# Design review of a minibinder against an ASCH domain-containing protein

The target is an ASCH domain-containing protein.

Target sequence: MSKAVLLSIRPNWCKMIWAGMKEVEVRKTRPTLETPFKAYIYCTGHDGWVMKSPKAGVQKMDSRVIGEFTCDKIDKLVHVGMMGSIEPPKLQIVTPDLWYKPADELLQAACLTEAEAEKYLKGGDGYGWHISDLRIYDRPRKLQELTGLRNTRFGMEPVEITRPPQSWGYVREL

Starting binder sequence: MLGRERLSLATVRRIYAAADAHLRRNGQSLDGLRFDITDDSSDAEKRELVDRIFAAVEAARRAQQ

This is the structural model for those sequences.
Amino acid sequence: MSKAVLLSIRPNWCKMIWAGMKEVEVRKTRPTLETPFKAYIYCTGHDGWVMKSPKAGVQKMDSRVIGEFTCDKIDKLVHVGMMGSIEPPKLQIVTPDLWYKPADELLQAACLTEAEAEKYLKGGDGYGWHISDLRIYDRPRKLQELTGLRNTRFGMEPVEITRPPQSWGYVREL
Amino acid sequence: MLGRERLSLATVRRIYAAADAHLRRNGQSLDGLRFDITDDSSDAEKRELVDRIFAAVEAARRAQQ
């Protein structure tokens, strides 16, 4: 049984991922899974978004698991201040060798401005989950087609999903 | 969170800016797409513009294949 992640993402961000515009998803936390790992996209809400599938006709996309991707890398984001400066700390990527580099290209891939990222992170750490091998389903799946996983004293055990995660949760790989 | 989320002009501007930046990295742009809504525009008008933005991105992607 392989572990995967289910991400809840709002419709306009889902459209940006679908269009190839958004290649990074920024979250406040990350799973303990090593990259690469599988992630499923749950499109939230009731915006009335539909997509015409060549194989399946018109399909409802909102309130559905619309696709999957491989998360092949996660960048850690931290706020770094300049010595002697009155400027607020700036968001930067922590490299594996514990150096800092600018986050502007990562935020562009996430379709976020610095202001939007700061509004979301509020001075805390962040994680840029990289999206690769994206697959959007011809028939979006209902949430209940996935099986959740919860940590117990006997390891990860299956649990029924009755509502989408607030941010993300562990699921069984399909 | 049952009902449809209403679109603000600010949200549509963010989508437009993100799409335009994405296209410009590949030598393209949204210069030919009019941003013709205001805060007084209806929700349907705002959604129609968002649909046009994503259609332009998809068209640009196909042209590069």
């Amino acid at each position: 049984m392989s572990k995967a992640v289910l991400l809840s993402i709002r419709p306009n961000w889902c459209k940006m991922i679908w269009a190839g515009m958004k290649e990074v998803e920024v979250r406040k936390t990350r799973p303990t899974l090593e990259t690469p790992f599988k992630a499923y996209i749950y499109c939230t809400g009731h915006d009335g978004w539909v997509m015409k599938s060549p194989k399946a006709g018109v399909q409802k996309m909102d309130s559905r698991v619309i696709g999957e991707f491989t998360c092949d890398k996660i960048d850690k984001l931290v706020h770094v201040g300049m010595m002697g400066s009155i400027e607020p700390p700036k968001l930067q990527i922590v490299t594996p060798d514990l150096w800092y580099k600018p986050a502007d290209e990562l935020l562009q891939a996430a379709c976020l401005t610095e202001a939007e990222a700061e509004k979301y992170l509020k001075g805390g750490d962040g994680y840029g989950w990289h999206i690769s091998d994206l697959r959007i389903y011809d028939r979006p799946r209902k949430l209940q087609e996935l099986t959740g996983l919860r940590n117990t004293r006997f390891g990860m055990e299956p649990v029924e999903i009755t509502r989408p995660p607030q941010s993300w949760g562990y699921v069984r790989e399909l | 969170m049952l009902g449809r989320e209403r679109l603000s002009l600010a949200t549509v501007r963010r989508i437009y800016a993100a799409a335009d930046a994405h296209l410009r990295r590949n030598g393209q742009s949204l210069d030919g797409l009019r941003f013709d809504i205001t805060d007084d525009s209806s929700d349907a008008e705002k959604r129609e513009l968002v649909d046009r933005i994503f259609a332009a991105v998809e068209a640009a992607r196909r042209a590069q294949q």

All structures and outcomes here are computed predictions, with no experiment to confirm them.

## R25S

Our model suggests that R25S has little effect on recognition of the target. The binder cannot be placed reliably with either arginine or the much shorter serine at this helix 1 position, so there are no contacts to compare. The starting design stays.

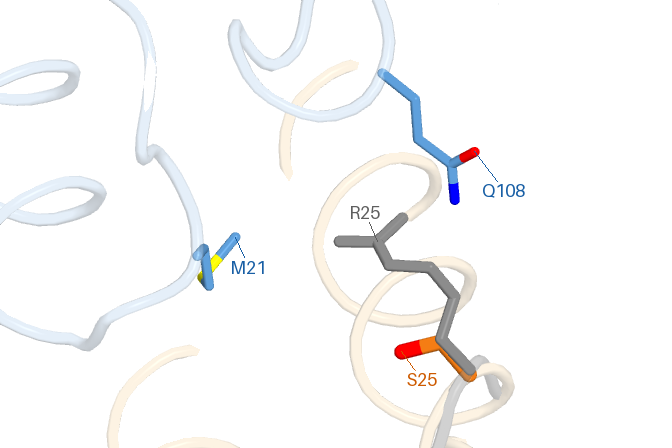
R25S near target Met21 and Gln108, with the old side chain in gray, the new one in orange and target residues in blue. Dashes in these pictures mark polar contacts in a single prediction; the text counts only contacts that most of the models share.

## F54L

Once F54L is made, the binder is predicted to grip the target more tightly than the starting design does. It now settles into a defined position, with Leu54 on helix 2 resting against target Lys15 and Met16. Leucine is still hydrophobic, and may fit this helical surface better than a bulky ring. The change is kept.

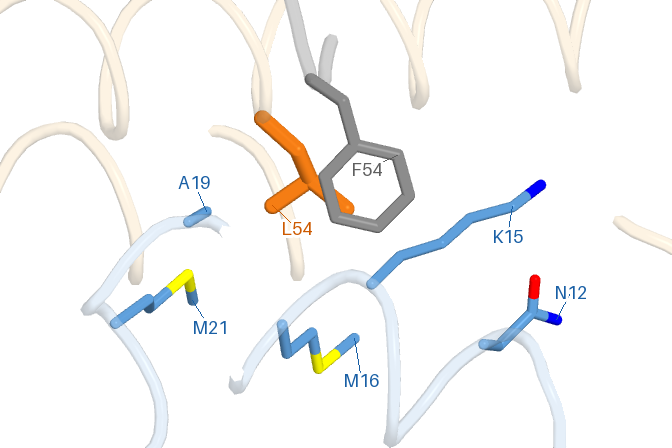
F54L with target Asn12, Lys15, Met16, Ala19 and Met21.

## M1E

Within the binder, the M1E change increases predicted affinity. Met1, in the binder's opening loop, only grazes target Trp13, whereas Glu1 lightly touches target Arg10 and Tyr120. A negative charge may suit the surroundings of that arginine, although no salt bridge appears in this variant. Glu1 is carried forward.

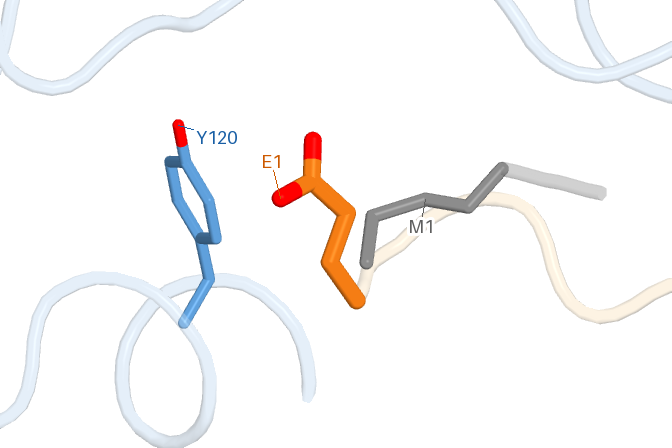
M1E near target Tyr120, with the old binder laid onto the new pose.

## R4K

On a quick pass, R4K seems to help predicted binding. Both side chains at this loop position merely brush target Arg10, so the local contacts do not explain the gain. Farther away, binder Arg61 comes to rest against target Gly20. This variant becomes the best design so far.

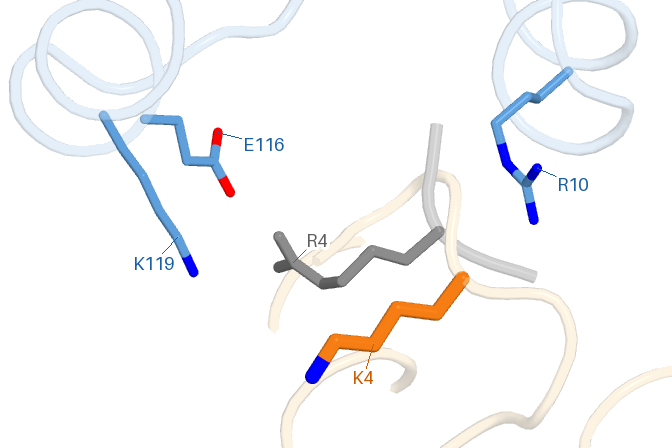
R4K with target Arg10, Glu116 and Lys119.

## V57A

V57A is a large loss for predicted binding. On binder helix 2, Val57 covers target Ala19 and Met21, while alanine reaches only Met21. Binder Leu54 picks up contacts with both, but binder Gly3 loses its backbone hydrogen bond to target Arg10, and binder Arg25 no longer lies against target Gln108. The valine branches probably fill space that helps seat the whole binder. Val57 stays.

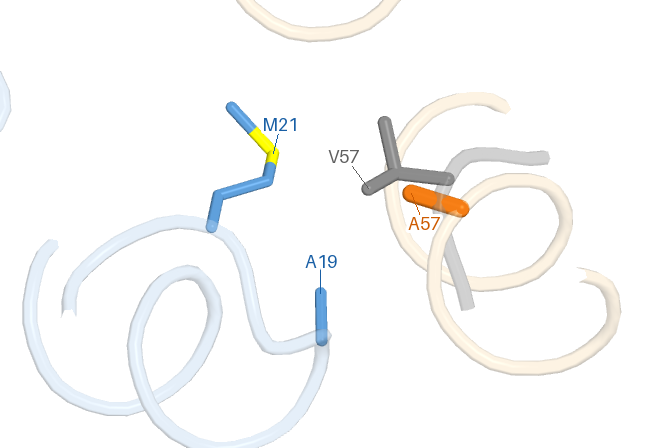
V57A with target Ala19 and Met21.

## A18N

With A18N, the binder's predicted affinity falls sharply. Ala18 on helix 1 just reaches target Met21, and with asparagine there the binder has no dependable placement. A polar amide may be costly beside this nonpolar side chain, because it gives up water without finding an equally good partner. The change is dropped.

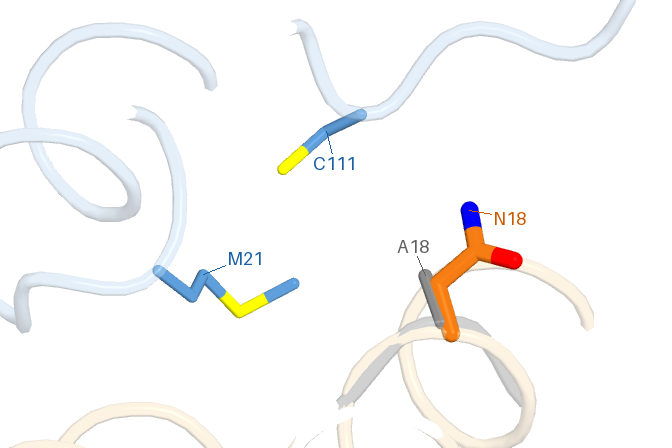
A18N near target Met21 and Cys111, with the variant laid onto the earlier design's pose.

## E5W/R25H

Our model suggests that E5W/R25H severely hinders recognition of the target. In the best design so far, loop residue Glu5 skims target Arg10 and Asp47, while binder Arg25 lies against target Gln108 and hydrogen bonds to it. The variant cannot be placed reliably. Either the bulky tryptophan or the shorter reach of histidine could be responsible, and neither is kept.

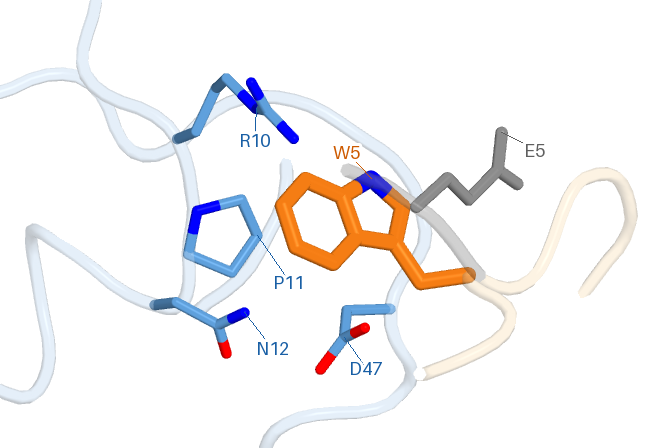
E5W with target Arg10, Pro11, Asn12 and Asp47.

## A17R

Once A17R is made, the binder is expected to grip far more loosely than the best design so far. Neither residue at this helix 1 position touches the target consistently. Binder Leu54 gains contact with target Ala19, and the backbone hydrogen bond from binder Gly3 to target Arg10 disappears. These distant shifts do not clearly explain so large a loss. Ala17 is retained.

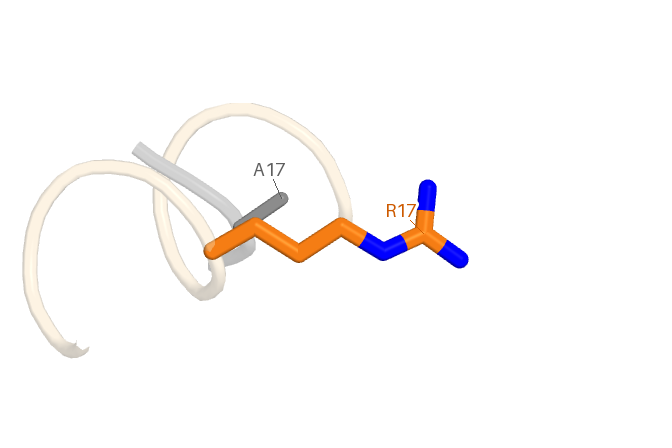
A17R, with no target residue close enough to be drawn.

## A18M/A55L

Together, the A18M/A55L changes increase the binder's predicted affinity. Ala18 only grazes target Met21, but Met18 sits against target Cys111. On helix 2, Leu55 turns a marginal touch on target Trp18 into fuller contact. Elsewhere, binder Arg14 loses a hydrogen bond to the target Cys111 backbone, and binder Ala19 and Arg61 ease away from target Met21 and Gly20, respectively.

The added nonpolar contact plausibly outweighs these losses, though neither change can be credited alone. Both are carried forward.

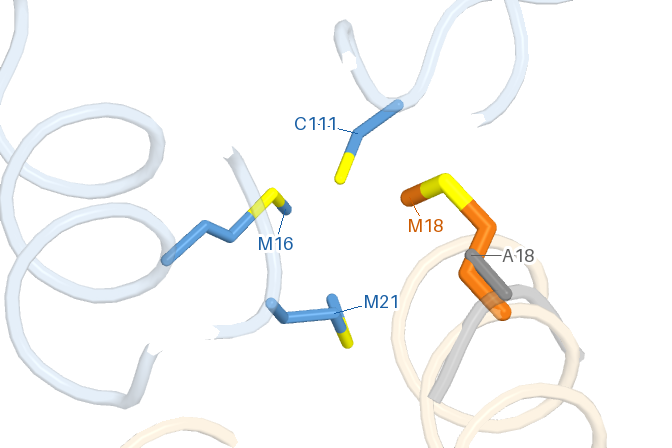
A18M with target Met16, Met21 and Cys111.

## A19G/E58N

At a first look, A19G/E58N seems to hurt predicted binding. Binder position 19, on helix 1, brushes target Met21 either way. On helix 2, Asn58 keeps the contacts of Glu58 with target Trp18 and Ala19 and adds a hydrogen bond to the Trp18 backbone. Binder Leu54 gains target Ala19, while binder Arg25 loses target Gln108. Glycine may destabilize helix 1, or the glutamate's charge may matter. Both changes are dropped.

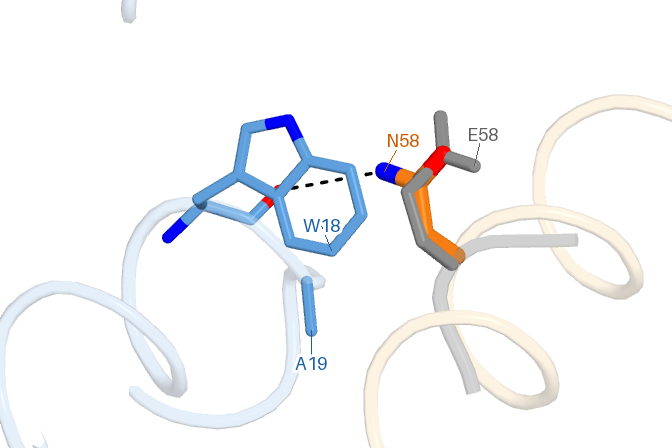
E58N with target Trp18 and Ala19.

## M18N/E58R

M18N/E58R is a heavy loss for modelled binding. Beforehand, binder Met18 meets target Cys111, and binder Glu58 lies across target Trp18 and Ala19. Afterward, no reliable arrangement emerges. The result echoes A18N, but the charge reversal at position 58 could also contribute. The best design so far is unchanged.

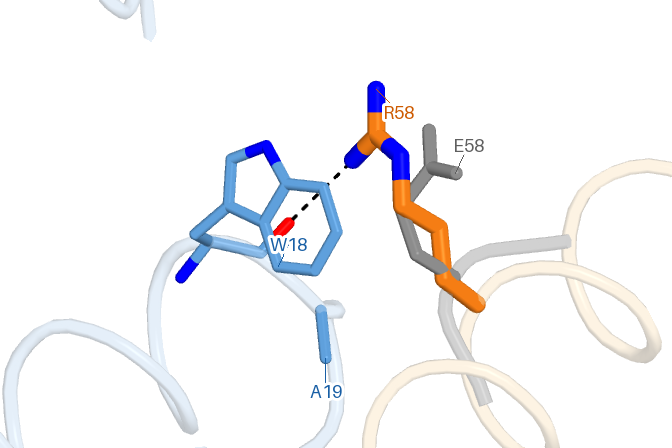
E58R with target Trp18 and Ala19.

## M18N

When the binder is modified through M18N alone, its predicted affinity falls steeply. Close contact with target Cys111 gives way to glancing touches on Cys111 and Met21. Binder Ala19 gains target Met21 and binder Leu54 gains target Ala19, but binder Arg25 comes off target Gln108. Asparagine is thus enough for a large loss, which leaves the effect of E58R unknown. Met18 stays.

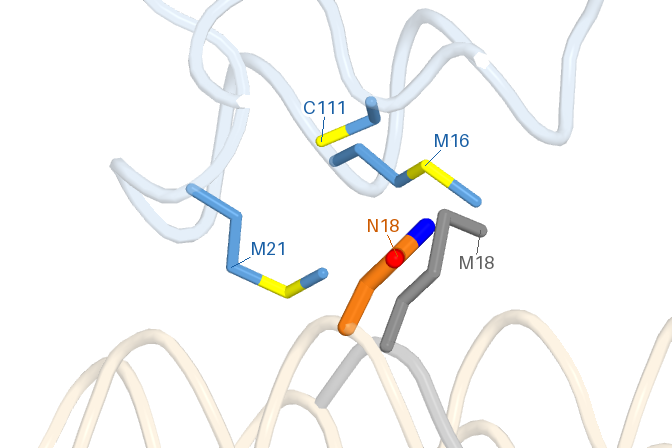
M18N with target Met16, Met21 and Cys111.

## E5M/M18Q

Our model suggests that E5M/M18Q strongly hinders recognition. In the binder's loop, Met5 settles against target Asn12 and Trp13, replacing the faint contacts of Glu5 with target Arg10 and Asp47. Binder Gln18 trades methionine's close fit on target Cys111 for light touches on Met16, Met21, Cys111 and Leu112. Again, binder Leu54 gains target Ala19 and binder Arg25 loses target Gln108.

Glutamine is close to methionine in length, which points to polarity as a problem at position 18, although E5M may share the blame. Neither change is kept.

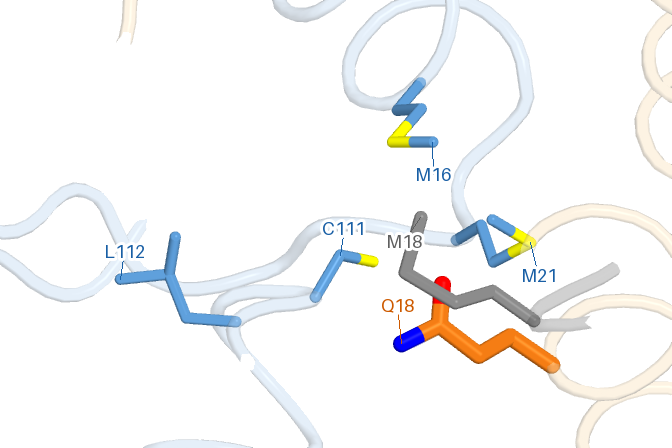
M18Q with target Met16, Met21, Cys111 and Leu112.

## R25M/D51E

Within the binder, R25M/D51E greatly decreases computed affinity. Met25 does not maintain the contact that Arg25 makes with target Gln108. On helix 2, Asp51 forms a salt bridge with target Lys15, whereas Glu51 hardly touches it. The charge is the same, so the extra length probably misplaces the carboxylate. Either loss could drive the result, and both changes are discarded.

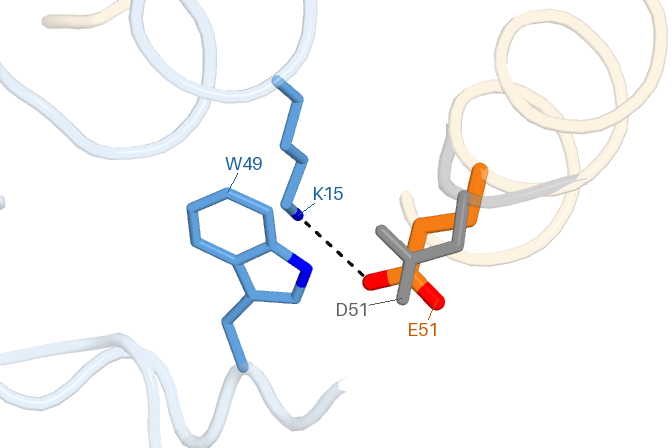
D51E with target Lys15 and Trp49.

## L55M/R61F

On a quick pass, L55M/R61F seems to hurt predicted binding. Both positions lie on binder helix 2. Met55 rests on target Trp18 as leucine does, while Phe61 exchanges arginine's hydrogen bond to the target Ala19 backbone for contact with target Gly20. The phenyl ring cannot replace that bond, making it a plausible but unproven cause. The pair is dropped.

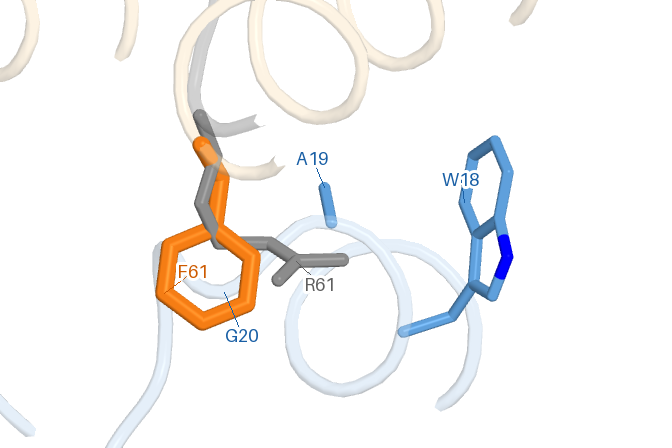
R61F with target Trp18, Ala19 and Gly20.

## L55E/R61K

L55E/R61K is a gain for predicted binding. Binder Glu55 still lies against target Trp18, presumably through the nonpolar stem of its side chain. Where Arg61 hydrogen bonds to the target Ala19 backbone, Lys61 bonds to the Trp18 backbone and also lies along target Ala19 and Gly20. Its amine may suit the exposed carbonyls at the end of this target helix, but the two changes are not separated. Both are carried forward.

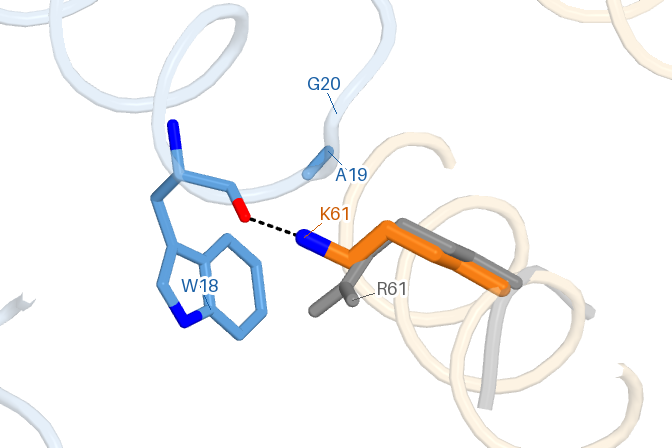
R61K with target Trp18, Ala19 and Gly20.

## M18N alongside Glu55 and Lys61

Once M18N is made in this background, the binder is predicted to grip far more loosely than the best design so far. Met18 here contacts target Met16 and Cys111. Asn18 keeps Cys111 and hydrogen bonds to its backbone, but loses Met16, and the binder shifts.

Binder Ala19 now meets target Met21, and binder Glu5 hydrogen bonds to target Asn12 while approaching the like charge of target Asp47. Binder Leu2 leaves target Trp13, binder Arg25 leaves target Gln108, and the salt bridge from binder Asp51 to target Lys15 breaks. The new hydrogen bonds apparently cannot pay for this disruption. Met18 is retained.

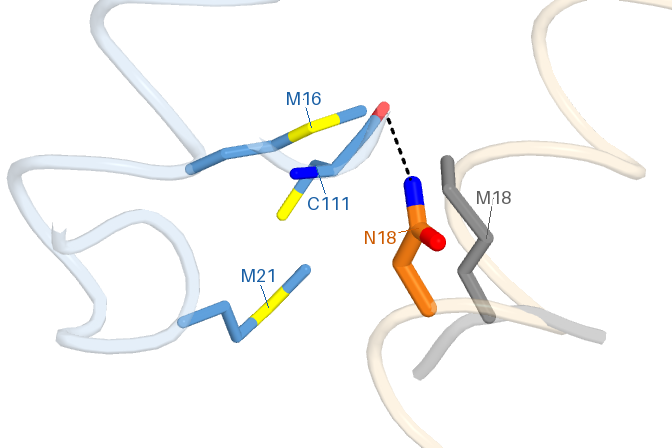
M18N with target Met16, Met21 and Cys111.

## I37V

With I37V, the binder's predicted affinity holds about steady. Position 37 lies in the loop between its helices, and neither side chain makes lasting contact with the target, so removing one carbon probably matters little. Ile37 stays.

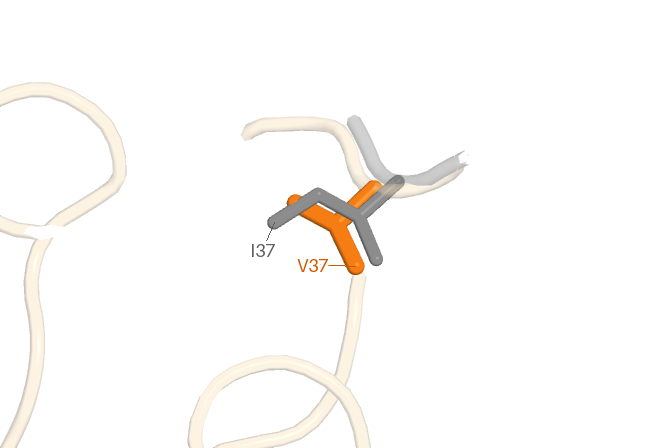
I37V, with no target residue close enough to be drawn.

## Final design: M1E/R4K/A18M/F54L/A55E/R61K

The best design overall is the one produced by L55E/R61K. It is predicted to bind far better than the starting design, and its interface is modelled with confidence.

Final binder sequence: ELGKERLSLATVRRIYAMADAHLRRNGQSLDGLRFDITDDSSDAEKRELVDRILEAVEAAKRAQQ

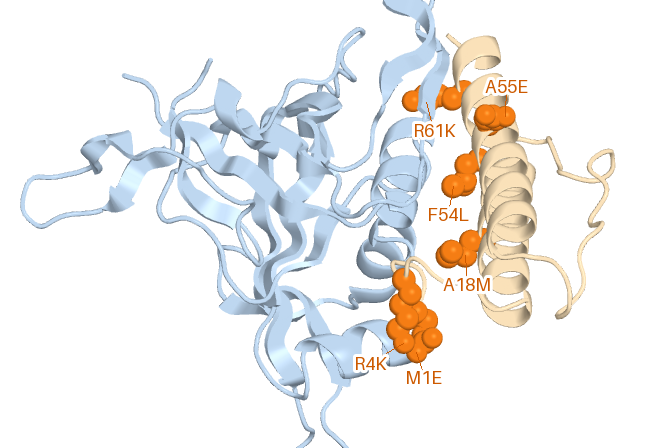
The final complex, with the target in pale blue, the binder in pale orange and side chains that differ from the start as orange spheres.

## What this target wants from a binder

The predictions favor nonpolar contact along the target's Lys15 to Met21 stretch and at Cys111. Binder Leu54 covers target Lys15, Met16 and Met21, and binder Val57 covers target Ala19 and Met21. Both positions appear to need a medium-sized aliphatic side chain, since phenylalanine at 54 and alanine at 57 fare worse. Binder position 18 favors a long nonpolar residue such as methionine, against target Met16 and Cys111. Binder Leu2, Ile15 and His22 add further contact but are never varied.

Around this core, the favored design pairs the short acid Asp51 with target Lys15, and the long, polar Arg25 with target Gln108. Binder Glu55 and Glu58 lie against target Trp18, whose backbone accepts a hydrogen bond from binder Lys61. Support for these choices comes from paired changes and is less certain. The final model also has salt bridges from binder Glu1, Arg14 and Arg47 to target Lys119, Glu116 and Asp47, respectively, and backbone hydrogen bonds from binder Leu2 and Gly3 to target Asn12 and Arg10. Lysine is preferred to arginine at binder position 4, for no evident local reason.

The predictions argue most consistently against asparagine at binder position 18, and strongly against alanine at 57 or arginine at 17. More tentatively, they disfavor glutamine at 18, glycine at 19, a longer acid at 51 and phenylalanine at 61. Overall, they favor preserving the nonpolar fit over adding a hydrogen bond at its expense.